Tuning a nanobody against an FMN reductase

The target is an NADPH-dependent FMN reductase from Sciscionella. The site spans a strand and the helices and loops around it.

Target sequence: MSTTELLLISGSLRERSTNTAALRTAAANAGPGITTHHYTGAAFPQFDPDEDTDPLPESVAELRARIHAVDAVLLAVPEYAGGLPGSFKNLIDWTIADDSPGSLNGKPLAWINAAERGAEKAHAALREVLGYAGSVIVEQACAQVPIAHESVGADGLLTDPAASERVTAVLHALVAAVRG

Starting nanobody: QVQLVESGGGLVQPGGSLRLSCAASGSFLKYYDVGWYRQAPGKQRELVAHILTNGKTGYADSVKGRFTISRDNAKNTVYLQMNSLKPEDTAVYYCNEANVWTVDGKVRDTPSSSSWGQGTQVTVSS

Structure prediction before any mutation:
Amino acid sequence: MSTTELLLISGSLRERSTNTAALRTAAANAGPGITTHHYTGAAFPQFDPDEDTDPLPESVAELRARIHAVDAVLLAVPEYAGGLPGSFKNLIDWTIADDSPGSLNGKPLAWINAAERGAEKAHAALREVLGYAGSVIVEQACAQVPIAHESVGADGLLTDPAASERVTAVLHALVAAVRG
Amino acid sequence: QVQLVESGGGLVQPGGSLRLSCAASGSFLKYYDVGWYRQAPGKQRELVAHILTNGKTGYADSVKGRFTISRDNAKNTVYLQMNSLKPEDTAVYYCNEANVWTVDGKVRDTPSSSSWGQGTQVTVSS
Repeated sequence: MSTTELLLISGSLRERSTNTAALRTAAANAGPGITTHHYTGAAFPQFDPDEDTDPLPESVAELRARIHAVDAVLLAVPEYAGGLPGSFKNLIDWTIADDSPGSLNGKPLAWINAAERGAEKAHAALREVLGYAGSVIVEQACAQVPIAHESVGADGLLTDPAASERVTAVLHALVAAVRG
Repeated sequence: QVQLVESGGGLVQPGGSLRLSCAASGSFLKYYDVGWYRQAPGKQRELVAHILTNGKTGYADSVKGRFTISRDNAKNTVYLQMNSLKPEDTAVYYCNEANVWTVDGKVRDTPSSSSWGQGTQVTVSS
């Protein structure tokens, strides 16, 4: 049985991140025919283009293999210091040289802006960086879904039904675009 | 694309042991968190053990101290060693990618892929 495979990447390392909770909630409500894979990433070395050669650091090899294995990527990234989190940018830097079939080059993706307020600068940067990577941004799926810290429940899922419905809709819109 | 094949089930008496294997092809299992699940007749499938890519493991309370999950990356295989088996362990056992996380010490998982294998039957009976 064929399913649509999604990789879900949170740009936050925090245990109770609203970004991570948004992705978990969308995955929990994904429904039949959709397989979601949460990327929980190992620590990466700081990107050095001189080290982007065989053998790759194992964490980088894992990331690239995970991206190759899916039909689309769903992101939730916070704004730190007016831009992308350094850790998330480092992750993306390690992917740029991989332009082979199944890489971010040509990969459909969308994002959830889960910030309670703002985060427009981070998402503008994300658009620029993913555009450089050659990713196919599914604009109609991307959404601003403000999520309060209080909405992250004890199980790590969103407790706000409206936010839950909206993050789920983003995932479904991305899947619909991939299916055609 | 990843094909997971469960094996090692059988009929054992209470107190016995079995080792289940989850072998993968088409992908490197080391890049995924893996869980062993079980489904008894008339019950929902439940996560009984998981192993993360970093090697950390977790277990359901009903099997702690009796079951041990491990990974052999060279063989692309995950194992579940089941000791001190009880009749209530009777179920079909499945392996799959585990979408698990821990919040405040509690393990959670998201209902996972519809891509379940055939499973392997474990029956504990005198």

All structures and binding effects here are computed, not measured in a laboratory. Numbering is sequential along each chain, not an antibody scheme, and every mutation is in the nanobody.

Initially, Y31 and Y32 in the nanobody's CDR1 loop meet the target helix bearing R66. CDR3 crosses the target's T35 to H38 strand and reaches R24 and the D155 loop.

Problem: What follows from W to F at position 101 with R to K at position 108, both in CDR3?

Solution: The pair ranks far worse, with no reliable pose. W101 rests against target R24 and L157 and hydrogen-bonds to the D155 backbone, while R108 leans on target D155. Phenylalanine lacks the indole NH, which may matter.

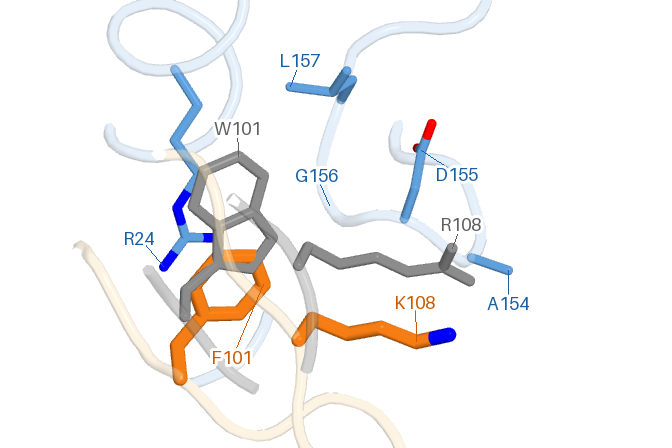
W to F at 101 and R to K at 108 near target R24 and D155, with old side chains gray, new ones orange and target residues blue. Throughout, dashed lines are the polar contacts of just the one model drawn; the text counts only contacts that most of the models share.

Problem: How about E to Y at position 97, also in CDR3, with W to E at position 101?

Solution: This is computed to be highly unfavorable, and the docking becomes uncertain. E97 normally hydrogen-bonds to target H37 and forms a salt bridge with R66. Glutamate at 101 would trade a broad ring for negative charge near target D155.

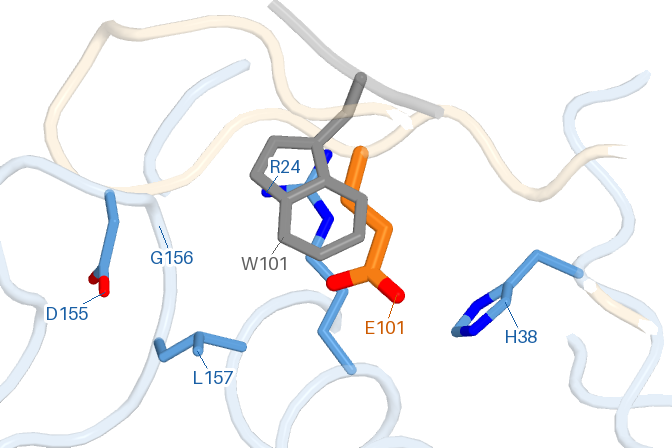
W to E at 101, overlaid on the earlier pose near target R24 and D155.

Problem: What does S to R at positions 113 and 114 do?

Solution: It is predicted to impair binding severely, leaving no dependable pose. These CDR3 serines touch target T35 and graze T3, respectively; two long, charged replacements may not fit.

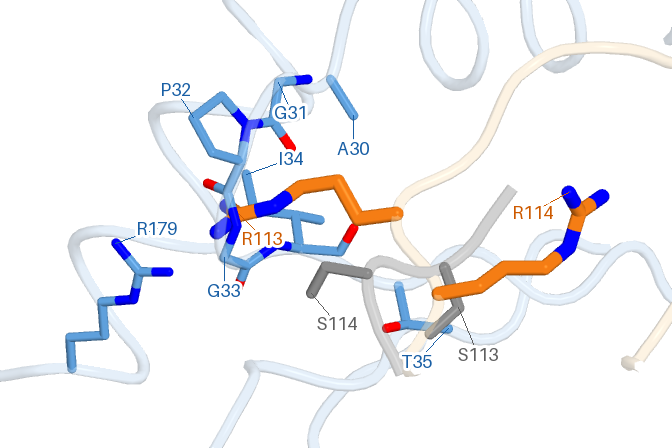
S to R at 113 and 114, overlaid on the earlier pose near target T35.

Problem: Suppose we combine E to M at position 97 with R to D at position 108?

Solution: The design ranks far worse and docks unconvincingly. Aspartate at 108 would face target D155, so repulsion is plausible, though methionine could contribute.

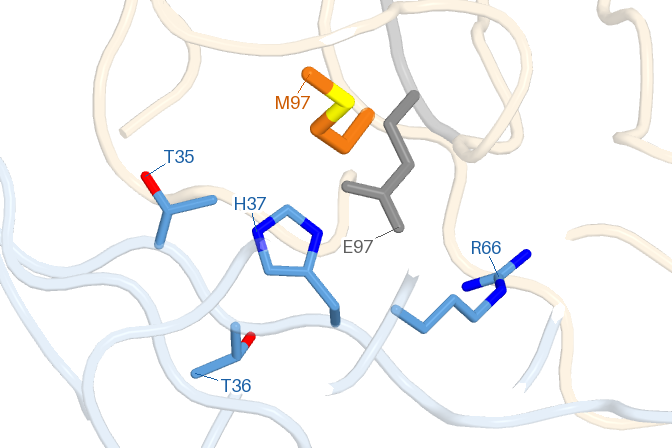
E to M at 97 near target H37 and R66.

Problem: Elsewhere in CDR3, what of D to T at position 104 with T to V at position 110?

Solution: They are computed to be very unfavorable. Originally, D104's backbone hydrogen-bonds to target E15 despite their like charges, and T110 rests on target A28. With no trustworthy new pose, the cause stays unclear.

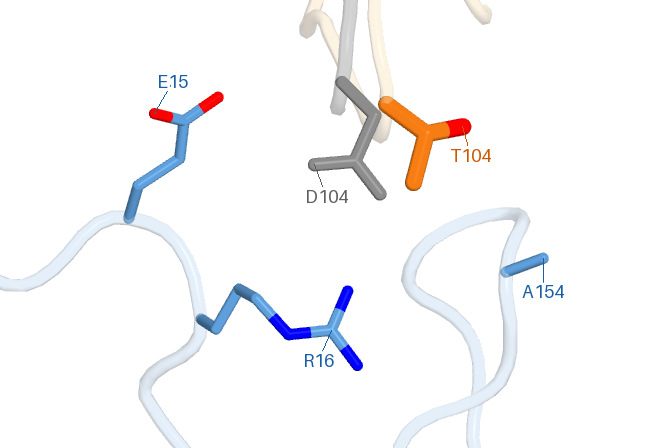
D to T at 104 near target E15 and R16.

Problem: How does D to Q at position 33, in CDR1, fare?

Solution: It ranks far worse, without a credible pose. D33 only grazes target T40, so its contacts do not explain this.

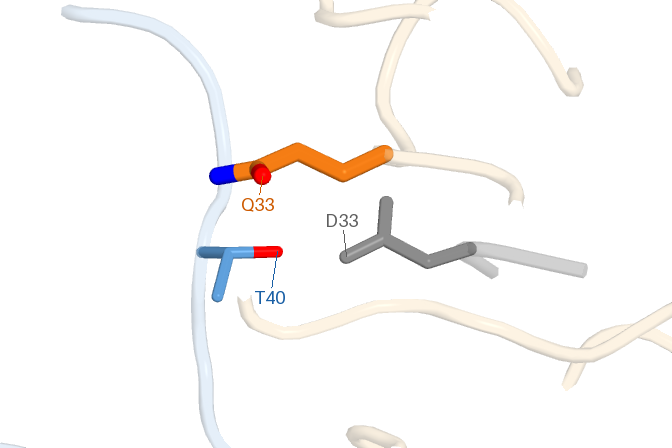
D to Q at 33 near target T40.

Problem: What about E to L at position 97 alone?

Solution: This step is predicted to improve binding and gives the best design so far. Leucine surrenders the bonds to target H37 and R66 and merely brushes H37. Meanwhile, Y32 settles against target H37, and D104 gains a salt bridge to target R16. Perhaps glutamate's bonds never repay the cost of shedding water.

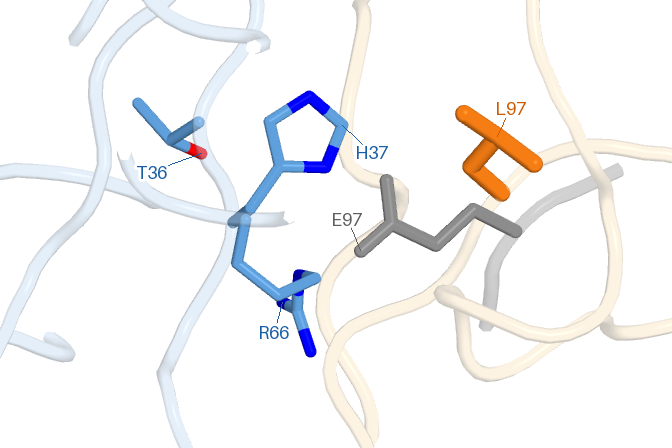
E to L at 97 near target H37 and R66.

Problem: What comes of Y to H at position 32 with D to N at position 104?

Solution: The result ranks far worse, its pose unresolved. Y32's ring on target H37 shrinks, and neutral asparagine cannot keep the salt bridge to target R16. Either could be responsible.

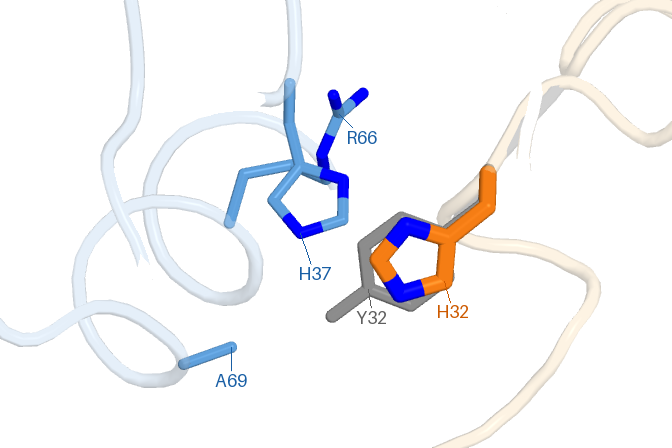
Y to H at 32, overlaid on the earlier pose near target H37.

Problem: And Y to S at position 32 with R to Y at position 108?

Solution: This is computed to be favorable, and both mutations carry forward. S32 leaves target H37 and finds no lasting partner, while Y108 keeps the contact with target D155. Apparently neither a ring at 32 nor positive charge at 108 is essential.

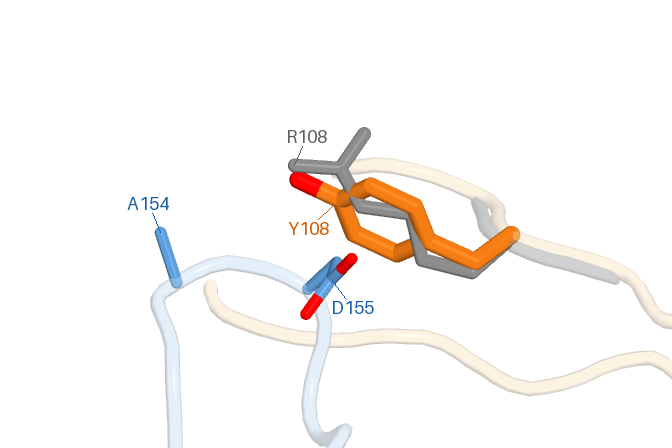
R to Y at 108 near target A154 and D155.

Problem: What happens with W to S at position 101 and S to T at position 112, both in CDR3?

Solution: They are predicted to impair binding greatly, and no clear pose emerges. Serine cannot span target R24 and L157 as tryptophan does. Threonine's branch might also disturb S112's hydrogen bonds to the target's T36 backbone.

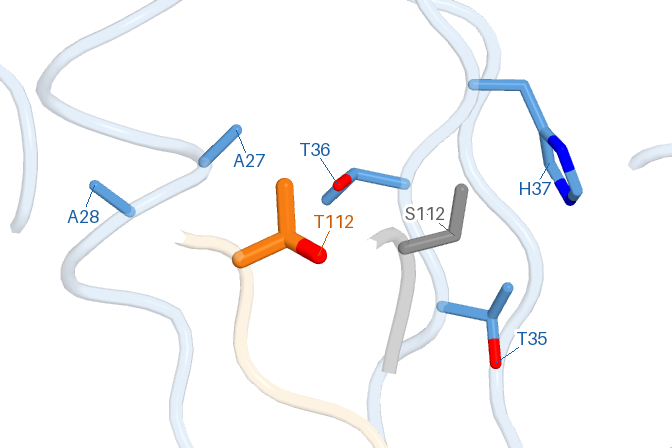
S to T at 112, overlaid on the earlier pose near target T36.

Problem: How do W to Y at position 101 and Y to K at position 108 fare?

Solution: They rank worse. Y101 retains target R24 and the hydrogen bond to D155 but loses L157; K108 still touches target D155. N99 loses its hydrogen bonds to target T36, though others form elsewhere. Tyrosine may be only a partial substitute for tryptophan.

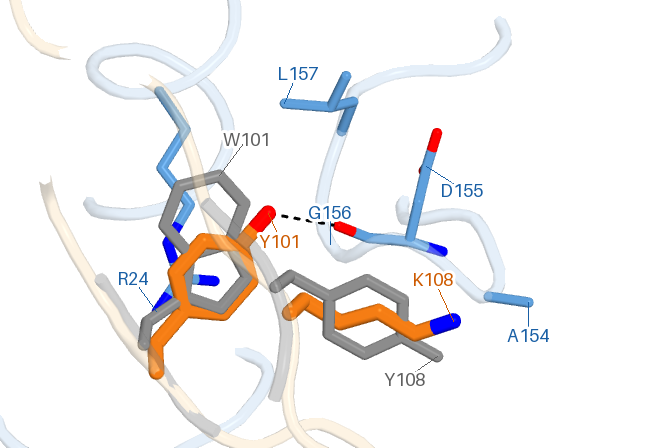
W to Y at 101 and Y to K at 108 near target R24, D155 and L157.

Problem: Within CDR3, what about N to D at position 99 with S to T at position 113?

Solution: This ranks better and becomes the best design so far. D99 stays against target H38 but exchanges hydrogen bonds to the strand for a salt bridge to R24. T113 sits more firmly on target T35, and D104 loses both its hydrogen bond and its charge conflict with target E15. The new charge pair may help, but is not tested alone.

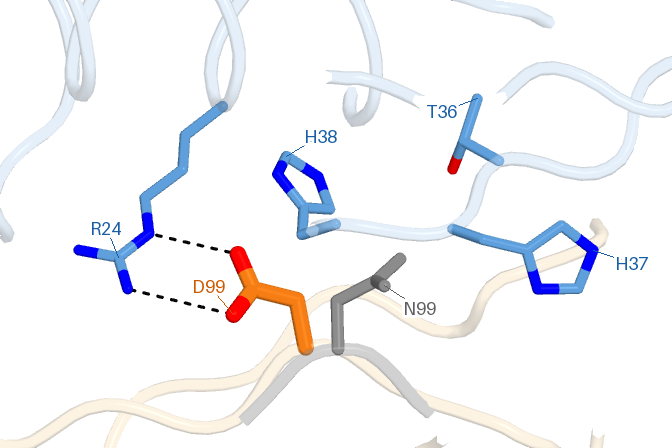
N to D at 99 near target R24 and H38.

Problem: What does S to F at position 27 do in CDR1?

Solution: It is computed to be strongly unfavorable, with no reliable docking. Serine only skims target A69; a bulky ring may crowd the loop, though the contacts cannot establish that.

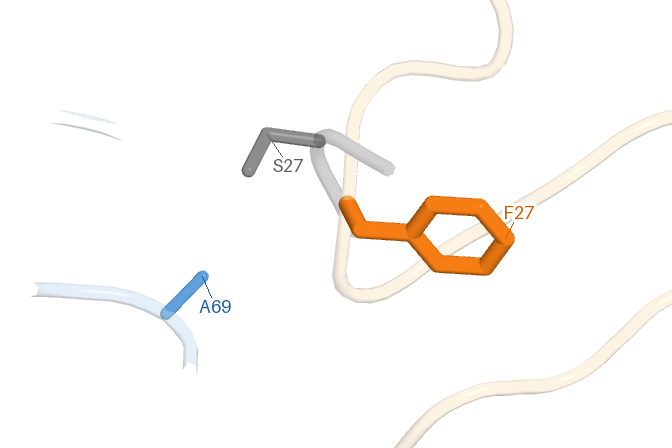
S to F at 27, overlaid on the earlier pose near target A69.

Problem: What if F to D at position 28, in CDR1, joins Y to A at position 108?

Solution: The variant ranks far worse and cannot be placed with confidence. F28 lies against target H37, A69 and V70, a largely nonpolar patch probably ill suited to aspartate. Alanine also removes the ring covering target D155.

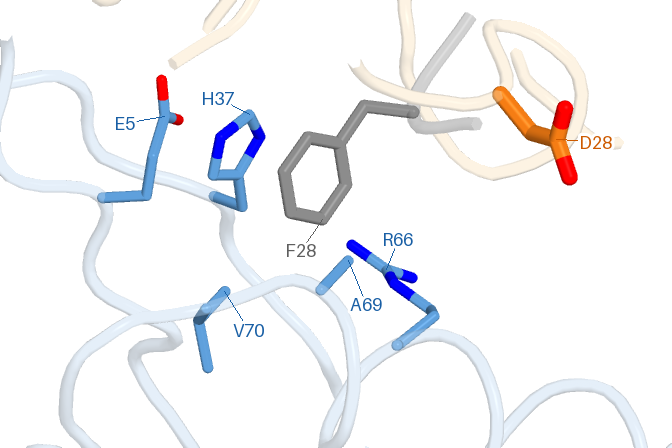
F to D at 28, overlaid on the earlier pose near target H37, A69 and V70.

Problem: How about D to Y at position 99 with V to I at position 103, in CDR3?

Solution: The ranking is essentially unchanged, so neither is kept. Y99 replaces the salt bridge to target R24 with a hydrogen bond and packing, still touching H38. I103 makes fuller contact with target E15 and D155, but D104 again nears E15's negative charge. Gains and losses may cancel.

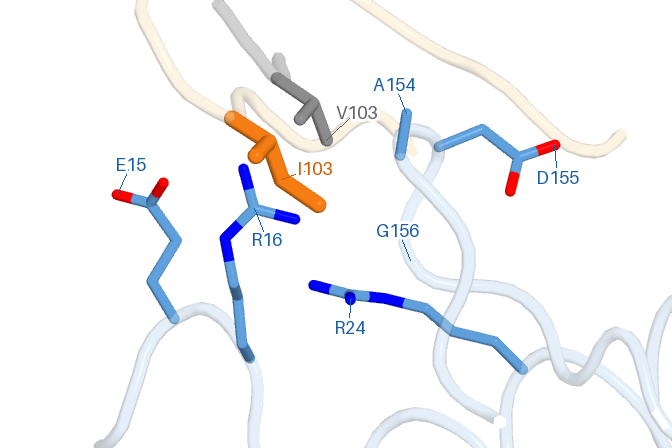
V to I at 103 near target E15 and D155.

Problem: What follows from Y to N at position 31?

Solution: It is predicted to impair binding sharply. Asparagine keeps target R66 and adds a backbone hydrogen bond to H37, but loses E62 and A65. The nanobody shifts, pulling F28 off target H37 and A69 and breaking S112's backbone pairing with target T36. The tyrosine ring seems to anchor the pose.

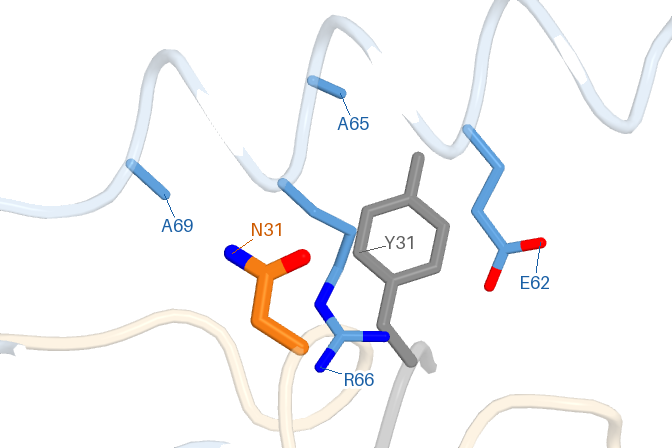
Y to N at 31 near target E62, A65 and R66.

Problem: And F to W at position 28 with Y to F at position 108?

Solution: This step is computed to be favorable, and both mutations stay. W28 keeps target H37, A69 and V70 and extends to R66. F108 still covers target D155, and framework Q1 now meets target T3. The broader ring at 28 may help, while the hydroxyl at 108 appears dispensable.

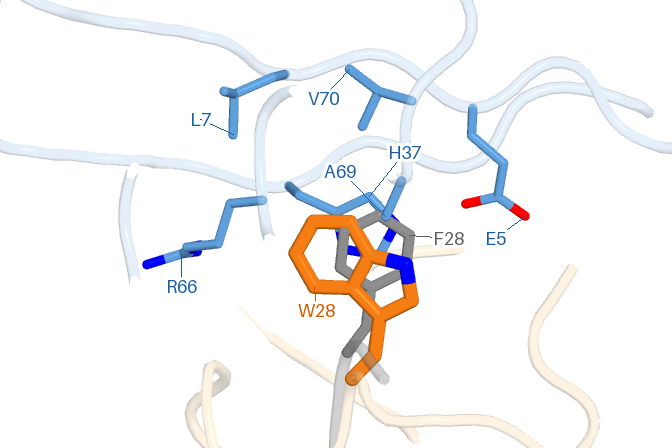
F to W at 28 near target H37, R66, A69 and V70.

The overall best design carries W28, S32, L97, D99, F108 and T113. It ranks far better than the start, and its interface is confidently predicted.

Final sequence: QVQLVESGGGLVQPGGSLRLSCAASGSWLKYSDVGWYRQAPGKQRELVAHILTNGKTGYADSVKGRFTISRDNAKNTVYLQMNSLKPEDTAVYYCNLADVWTVDGKVFDTPSTSSWGQGTQVTVSS

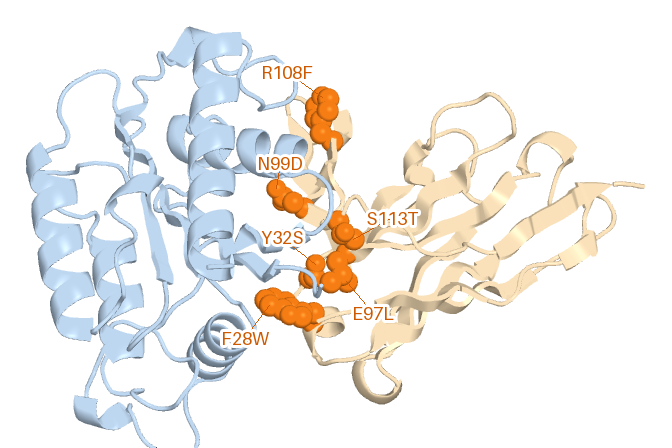
The whole complex, with target pale blue, nanobody pale orange and side chains differing from the start as orange spheres.

What does this target want? The predictions favor aromatic nanobody side chains at both ends of the site: W28 over target A69 and V70, Y31 along the R66 helix, W101 against target R24 and L157, and phenylalanine or tyrosine at 108 over target D155. Between them, they favor leucine at 97, aspartate or perhaps tyrosine at 99 facing target R24, and serine at 112 bonded to the strand. They disfavor shrinking the rings at 28, 31 and 101, placing acids near target D155, enlarging S27, putting arginines at 113 and 114, and replacing D33 or D104. Only positions 27, 31, 33 and 97 are tested alone, so the other preferences are more tentative.